A patch of short helices and loops poses a mixed chemical problem for a binder: small nonpolar surfaces need covering, while nearby hydroxyls, amides and backbone groups need partners to replace their water. The target here, the small subunit of a bacterial 3-isopropylmalate dehydratase, presented such a patch to a nanobody. All structures were predicted, and every verdict on binding was computed from them rather than measured.

Target sequence: MTATPAVPSESTPISGRSWKLGHDIDTDQIIPSQYLVLGSLTQMATHCLETQRTDFAAQCQPGDIVVAGRNFGCGSSREQAPVVLKTLGVGAIVALGYARIFARNAINNALPVIVLPEAEDIPDGHRLSIVLAAGVLNDLDNGRTWKFEPITGLPGKILEAGGLINYLRAEQSA

Starting nanobody: QVQLVESGGGLVQVGGSLRLSCVVSGSVSNIKFMGWYRQAPGKRREMVADILRFGDAEYAGSVKGRFTISRDNAKKTSYLQMNNVKPEDTGVYYCRLFASGIYWGQGTQVTVSS

Co-folded model of the target and the binder:
């Protein structure tokens, strides 16, 4: 008898509705440079993605998921871009690919970035459920399931700790 | 329908303390930020403090270390504890709520006297 115990389910799924964007969404489209002078994260966040989805900042619910195409976060290396998304309660980003510096800044600020070749198949406005550790994305509205490569190694540990600063503090205490 | 009511303003001596309160009434959900802004005569309204959904707070540099923002989710209330006040803290203090839109209170006057 080789019955395996049920897989431990310690991870809470990231759950929210999809906000579908296009390809090549750059950091200026995420947070226009004119608002960087406001000096306040909360003031900047009210303008997040305003040229792409007019009501995004106001309508985004905790756990909502940004779905995008290729090269998300291209352009300048402004850390404010992933931070304003996180501040609004975005649970994760799912895209065909990311600018490398954007992905690093997102992970460092505890915003998961998921590479999914099938991201274009995810409909706008659908309820999604993401189990990061299992590499599973479910569309709860149409029953489709996709697999993605889990975020592991140092980036995974940084996410698990709740961001780079938390990770470094935990390393010092160990 | 959504209303923000400030209280606790008034006259305070330099170096003194004052506590402002903002109560949110009406039907509102998905409160992302609660905060305090202030406006001195002839100047534009500026951020003083904001408290995020998850409890982290943001402060203007001029008040950091002296002011503390907090929120009571059960009472839908935010508080601004103002310690070691200075003359430049004089102004009308407005409560701000960011949810499905931006909502402002009518303001409460704070006057710091020497």
């Amino acid at each position: 008898m080789t019955a395996t115990p049920a897989v431990p389910s310690e991870s809470t799924p990231i759950s929210g509705r999809s906000w579908k964007l296009g390809h090549d969404i750059d950091t200026d489209q995420i947070i226009p440079s004119q608002y960087l002078v406001l000096g306040s994260l909360t003031q900047m966040a009210t303008h997040c993605l305003e040229t792409q989805r007019t009501d995004f900042a106001a309508q985004c619910q905790p756990g909502d998921i940004v779905v995008a195409g290729r090269n998300f976060g291209c352009g300048s290396s402004r850390e404010q871009a992933p931070v304003v998304l996180k501040t609004l309660g975005v649970g994760a980003i799912v895209a065909l690919g990311y600018a490398r510096i954007f992905a690093r800044n997102a992970i460092n600020n505890a915003l998961p970035v998921i590479v999914l070749p099938e991201a274009e198949d995810i409909p706008d406005g659908h309820r999604l459920s993401i189990v990061l550790a299992a590499g599973v994305l479910n569309d709860l509205d149409n029953g489709r399931t996709w697999k993605f490569e889990p975020i592991t190694g140092l980036p995974g540990k940084i996410l698990e700790a709740g961001g780079l600063i938390n990770y470094l503090r935990a390393e010092q205490s160990a | 329908q959504v209303q923000l009511v400030e209280s606790g303003g008034g006259l305070v001596q330099v170096g003194g303390s004052l506590r402002l309160s903002c109560v949110v009434s009406g039907s509102v959900s998905n409160i992302k930020f609660m905060g305090w802004y202030r406006q001195a005569p002839g100047k534009r309204r500026e951020m003083v403090a904001d408290i995020l959904r998850f409890g982290d707070a943001e402060y203007a540099g001029s008040v950091k270390g002296r002011f503390t923002i907090s929120r009571d989710n059960a009472k839908k209330t935010s508080y601004l504890q103002m310690n070691n006040v200075k003359p430049e803290d004089t102004g009308v203090y407005y409560c701000r709520l960011f949810a499905s839109g931006i909502y402002w209170g009518q303001g409460t006057q704070v006057t710091v006297s020497s």

Residues are numbered sequentially along each chain, not by an antibody scheme. Each mutant was compared with the parent sequence, meaning the best design up to that point.

## Mutant 1: positions 53 and 54

Arg53 to Met and Phe54 to Trp, both in CDR2, together outperformed the starting nanobody in silico. The start had no reliable placement on the target. Now Trp54 rested against target Pro5 and Gly89, while Met53 grazed target Pro62. An uncharged chain and a broad ring plausibly suited these loop residues, although their contributions could not be separated. This became the parent sequence.

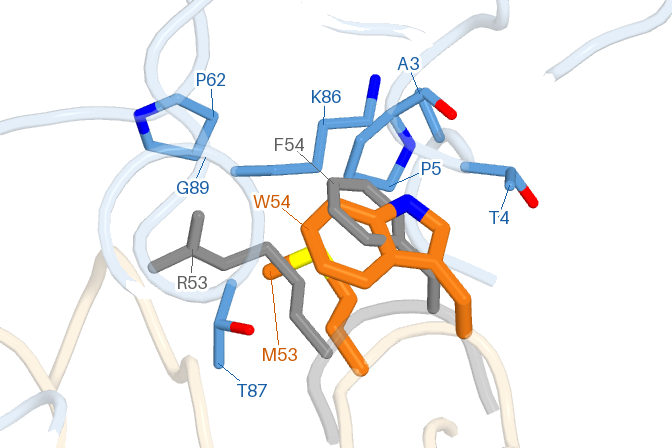
Arg53 to Met and Phe54 to Trp, with old side chains gray, new ones orange, and target residues including Pro5, Pro62 and Gly89 blue. The close-ups each come from a single predicted structure, whose polar contacts are dashed; the description keeps to bonds found in a majority of the models.

## Mutant 2: positions 33 and 98

Phe33 to Gly with Phe98 to Thr ranked far lower and was discarded. In the parent sequence, Phe33 in CDR1 covered target Thr42, Ala45 and Thr87, and Phe98 in CDR3 covered target Thr46, Ala57 and Ala58. The mutant had no dependable pose, probably because it lacked the rings that lay over these methyl-bearing helical residues.

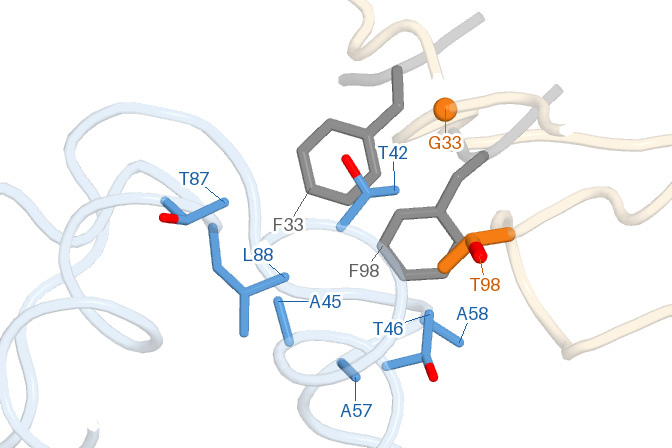
Phe33 to Gly and Phe98 to Thr beside target Thr42, Ala45, Thr46, Ala57 and Thr87.

## Mutant 3: positions 30 and 98

Asn30 to Lys with Phe98 to Met was computed to be unfavorable and was dropped. Asn30 had hydrogen-bonded to the backbone of target Cys60 and leaned on Gln61. Lysine added length and charge there, while flexible methionine replaced the flat ring at 98. Either might explain the uncertain placement that followed.

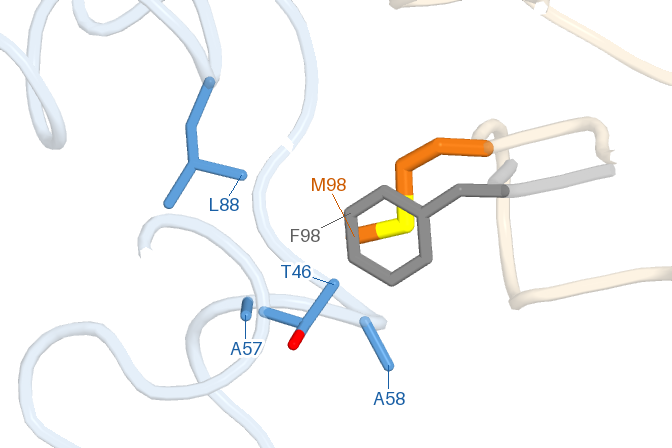
Phe98 to Met beside target Thr46, Ala57, Ala58 and Leu88.

## Mutant 4: positions 33 and 99

Phe33 to Leu and Ala99 to Ser underperformed severely in silico, leaving the parent sequence unchanged. No convincing complex emerged. Since Ala99 had only brushed target Ala58, the likelier cause was at 33, where leucine preserved hydrophobicity but not the ring's shape.

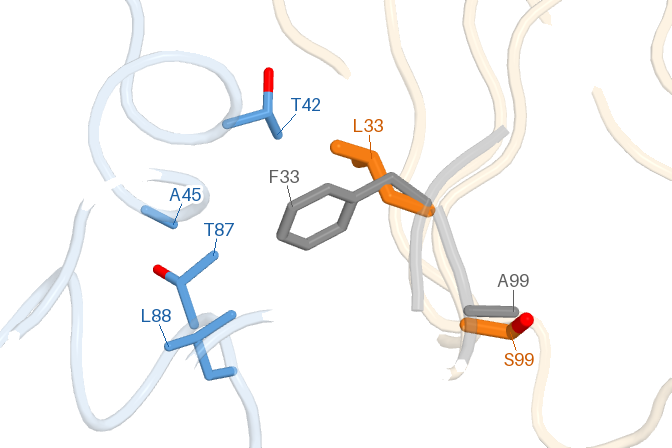
Phe33 to Leu and Ala99 to Ser, overlaid on the parent pose, with target Thr42, Ala45, Thr87 and Leu88.

## Mutant 5: positions 30 and 50

The mutant carrying Asn30 to Gln and Asp50 to Asn ranked much lower and was set aside. Asp50 in CDR2 had nestled against target Thr42 and hydrogen-bonded to it. Both edits were conservative, yet the pose became unreliable. A neutral amide may have been a poorer acceptor than the carboxylate, or the longer glutamine may have overshot the target's Cys60 backbone.

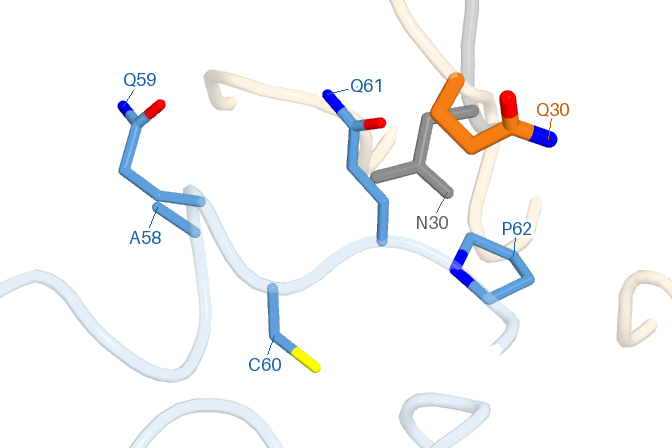
Asn30 to Gln beside the target stretch from Ala58 to Pro62.

## Mutant 6: positions 98 and 101

Phe98 to Met, now paired with Gly101 to Trp, was computed to be strongly unfavorable and was not kept. Gly101 had made no consistent target contact, and the mutant could not be placed with confidence. Losing the ring over target Thr46 and Ala57 was again a candidate cause, perhaps compounded by bulky tryptophan disturbing CDR3.

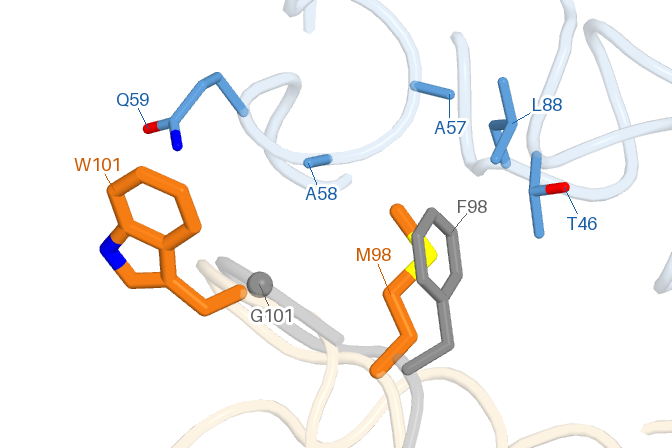
Phe98 to Met and Gly101 to Trp, overlaid on the parent pose, near target Thr46, Ala57, Ala58 and Gln59.

## Mutant 7: positions 32 and 99

Lys32 to Thr with Ala99 to Gly ranked far below the parent sequence, which was retained. Lys32 in CDR1 had hydrogen-bonded to the target's Cys60 backbone and lain against Cys60 and Leu88. Threonine was probably too short to do the same, and glycine may have loosened CDR3. No settled pose remained.

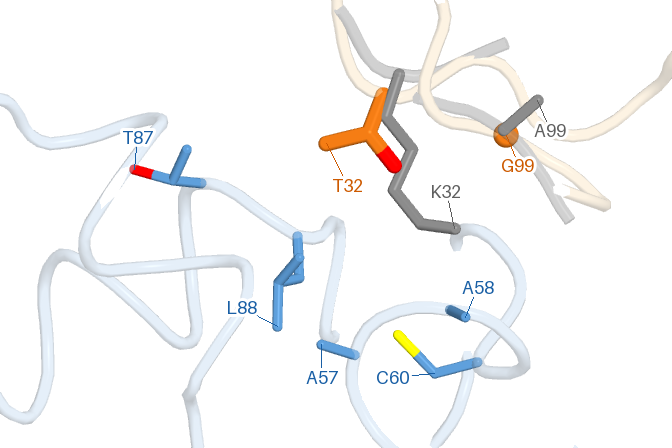
Lys32 to Thr and Ala99 to Gly, overlaid on the parent pose, near target Ala58, Cys60 and Leu88.

## Mutant 8: positions 52 and 102

Leu52 to Asn and Ile102 to Asp ranked higher, and both were carried forward. Leu52 had skimmed target Thr42 and Thr87, whereas Asn52 skimmed only Thr87. Position 102 had no stable target contact before or after, so polar groups evidently could be accommodated at both places.

Elsewhere, the hydrogen bond from Asn30 moved from the target's Cys60 backbone to Gln61, Met53 met target Gly89, and Trp54 bonded to the backbone of target Lys86. Binder Glu58 lost hydrogen bonds to target Ser40 and the Thr42 backbone. The edited residues' own contacts did not explain the gain.

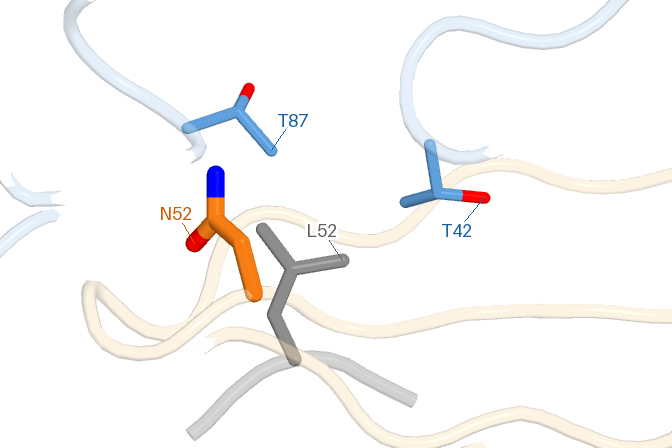
Leu52 to Asn beside target Thr42 and Thr87.

## Mutant 9: positions 30 and 32

Asn30 to Leu with Lys32 to Trp underperformed by a wide margin in silico and was rejected. In the parent sequence, Asn30 met target Gln61 and Pro62, while Lys32 now hydrogen-bonded to the backbone of target Ala57, Ala58 and Cys60. An indole cannot serve clustered carbonyls as an ammonium group can, which may explain why the placement became doubtful.

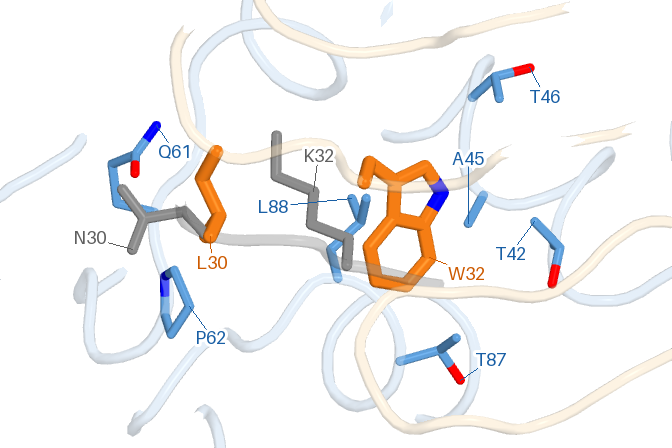
Asn30 to Leu and Lys32 to Trp, with target residues including Gln61, Pro62 and Leu88.

## Mutant 10: positions 32 and 55

Combining Lys32 to Ser with Gly55 to Asn was computed to be highly unfavorable, and neither edit was kept. The complex was poorly defined. Serine presumably fell short of the carbonyls that lysine had reached. Gly55 had only light contact with target Ala3 and Pro5, though its flexibility may have mattered to CDR2.

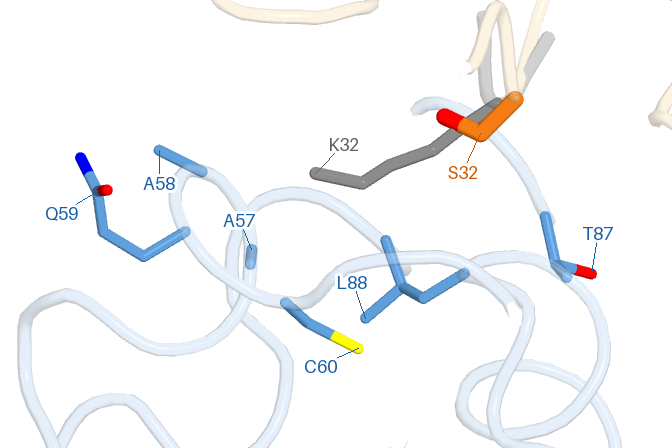
Lys32 to Ser, overlaid on the parent pose, near target Ala57, Ala58 and Cys60.

## Mutant 11: positions 55 and 58

Gly55 to His and Glu58 to His ranked far lower and were abandoned. Binder Glu58 had lain along target Ser40 and Leu41, hydrogen-bonding to the Leu41 backbone. A carboxylate suits an exposed backbone NH, and histidine may have matched it poorly, but without a trustworthy pose, crowding at 55 remained possible too.

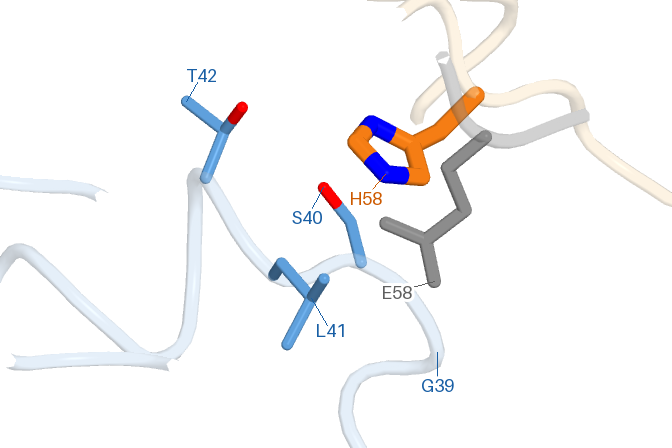
Glu58 to His beside target Gly39, Ser40, Leu41 and Thr42.

## Mutant 12: position 99

Ala99 to Ile alone was computed to be favorable and entered the parent sequence. Alanine had brushed target Ala58, and isoleucine lightly reached Ala57 as well. New hydrogen bonds joined binder Asp50 to target Ser40 and binder Arg96 to target Thr42, while Lys32 lost its packing against target Leu88 and Met53 against target Gly89. With so little direct contact, the branched side chain may have acted by adjusting how the nanobody sat.

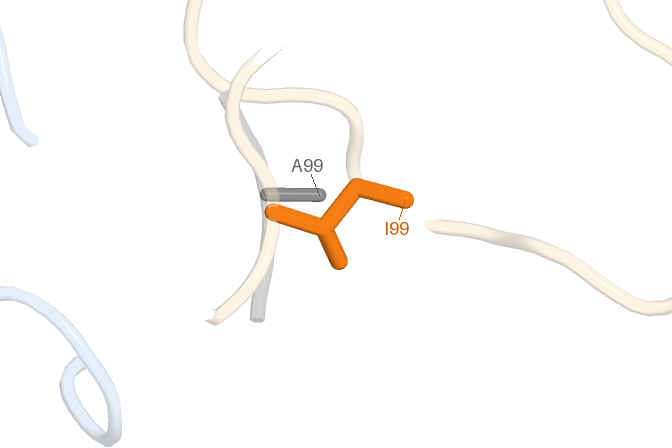
Ala99 to Ile, with no target residue near enough to be drawn.

## Mutant 13: positions 32 and 98

Lys32 to Glu with Phe98 to Leu greatly underperformed in silico and was discarded. Glutamate would present a negative charge to the carbonyls that had accepted lysine's hydrogen bonds, and leucine offered less surface to target Thr46 and Ala57. Either could account for the absence of a credible pose.

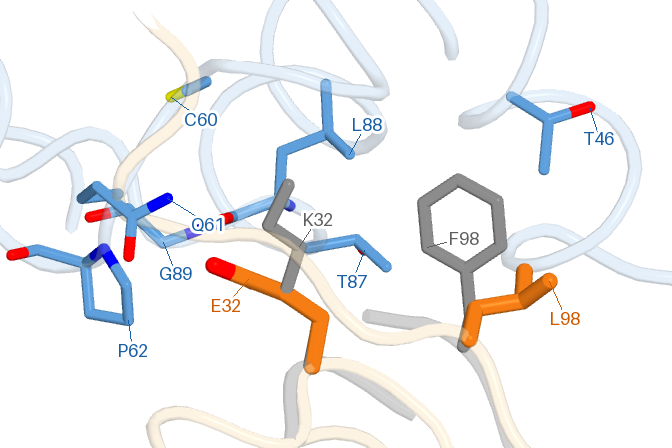
Lys32 to Glu and Phe98 to Leu, overlaid on the parent pose, near target Thr46, Cys60 and Leu88.

## Mutant 14: positions 50 and 58

With Asp50 to Pro and Glu58 to Gln, the design ranked much lower, so the parent sequence stood. These acids had engaged the target from Ser40 to Thr42, and without them the placement was uncertain. Proline could not reproduce aspartate's side-chain hydrogen bonds and may have distorted the backbone, while glutamine may have been a weaker partner for the target's Leu41 backbone.

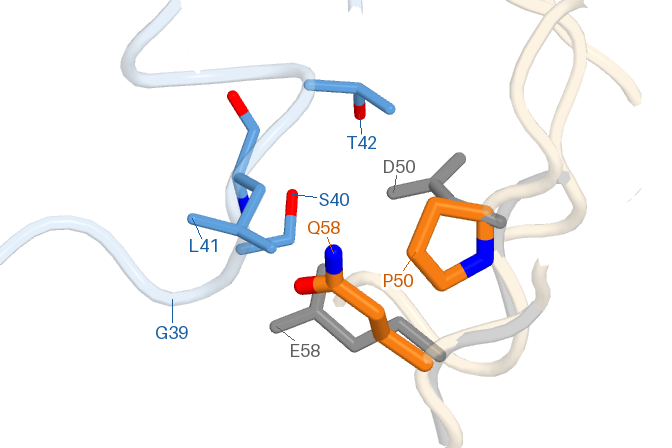
Asp50 to Pro and Glu58 to Gln, overlaid on the parent pose, near target Ser40, Leu41 and Thr42.

## Mutant 15: positions 30 and 54

Asn30 to Val and Trp54 to Phe outperformed the parent sequence in silico and were retained. Val30 gave up the hydrogen bond to target Gln61 but stayed against Pro62. Phe54 likewise lost the bond to the target's Lys86 backbone but still covered Lys86 and Gly89. New packing appeared between framework Tyr37 and target Gln43, Asp50 and target Ser40, and Met53 and target Leu88. A closer overall fit apparently outweighed the lost bonds, and tryptophan proved dispensable in this background.

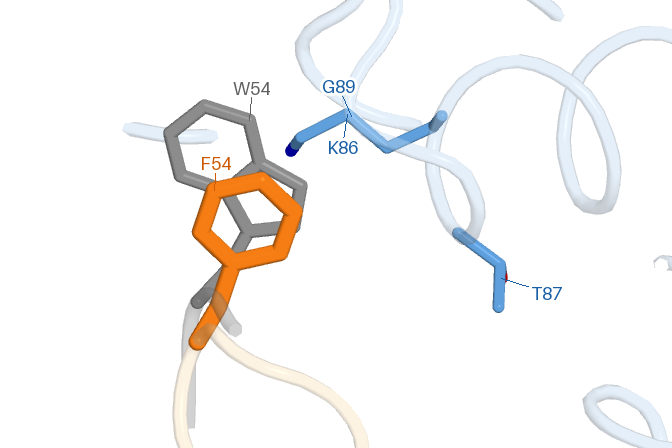
Trp54 to Phe beside target Lys86, Thr87 and Gly89.

## What the predictions favored

Mutant 15 was the best design overall, ranking far above the start with a confidently predicted interface. It carried Asn30 to Val, Leu52 to Asn, Arg53 to Met, Ala99 to Ile and Ile102 to Asp, with position 54 back at phenylalanine.

Final sequence: QVQLVESGGGLVQVGGSLRLSCVVSGSVSVIKFMGWYRQAPGKRREMVADINMFGDAEYAGSVKGRFTISRDNAKKTSYLQMNNVKPEDTGVYYCRLFISGDYWGQGTQVTVSS

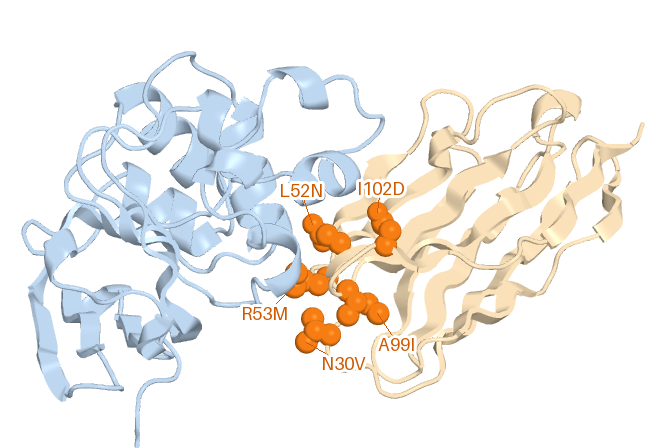
The final complex, with the target pale blue, the binder pale orange, and side chains differing from the start as orange spheres.

The predictions favored aromatic rings at binder positions 33 and 98 over the target's threonine- and alanine-rich helices, and a long, positively charged donor, Lys32, at the backbone of target Ala57, Ala58 and Cys60. Acidic Asp50 and Glu58, joined by Arg96, served the target stretch from Ser40 to Thr42. Nonpolar Val30, Met53 and Phe54 covered the region around target Pro62 and Gly89, and isoleucine was preferred to alanine at 99, the only edit tested alone.

Because every unfavorable edit came in a pair, individual blame remained an inference. Within that limit, the predictions argued against replacing the rings at 33 and 98 with smaller or aliphatic groups, exchanging Lys32 for a short, aromatic or acidic residue, neutralizing the acids at 50 and 58, or adding a side chain at Gly55.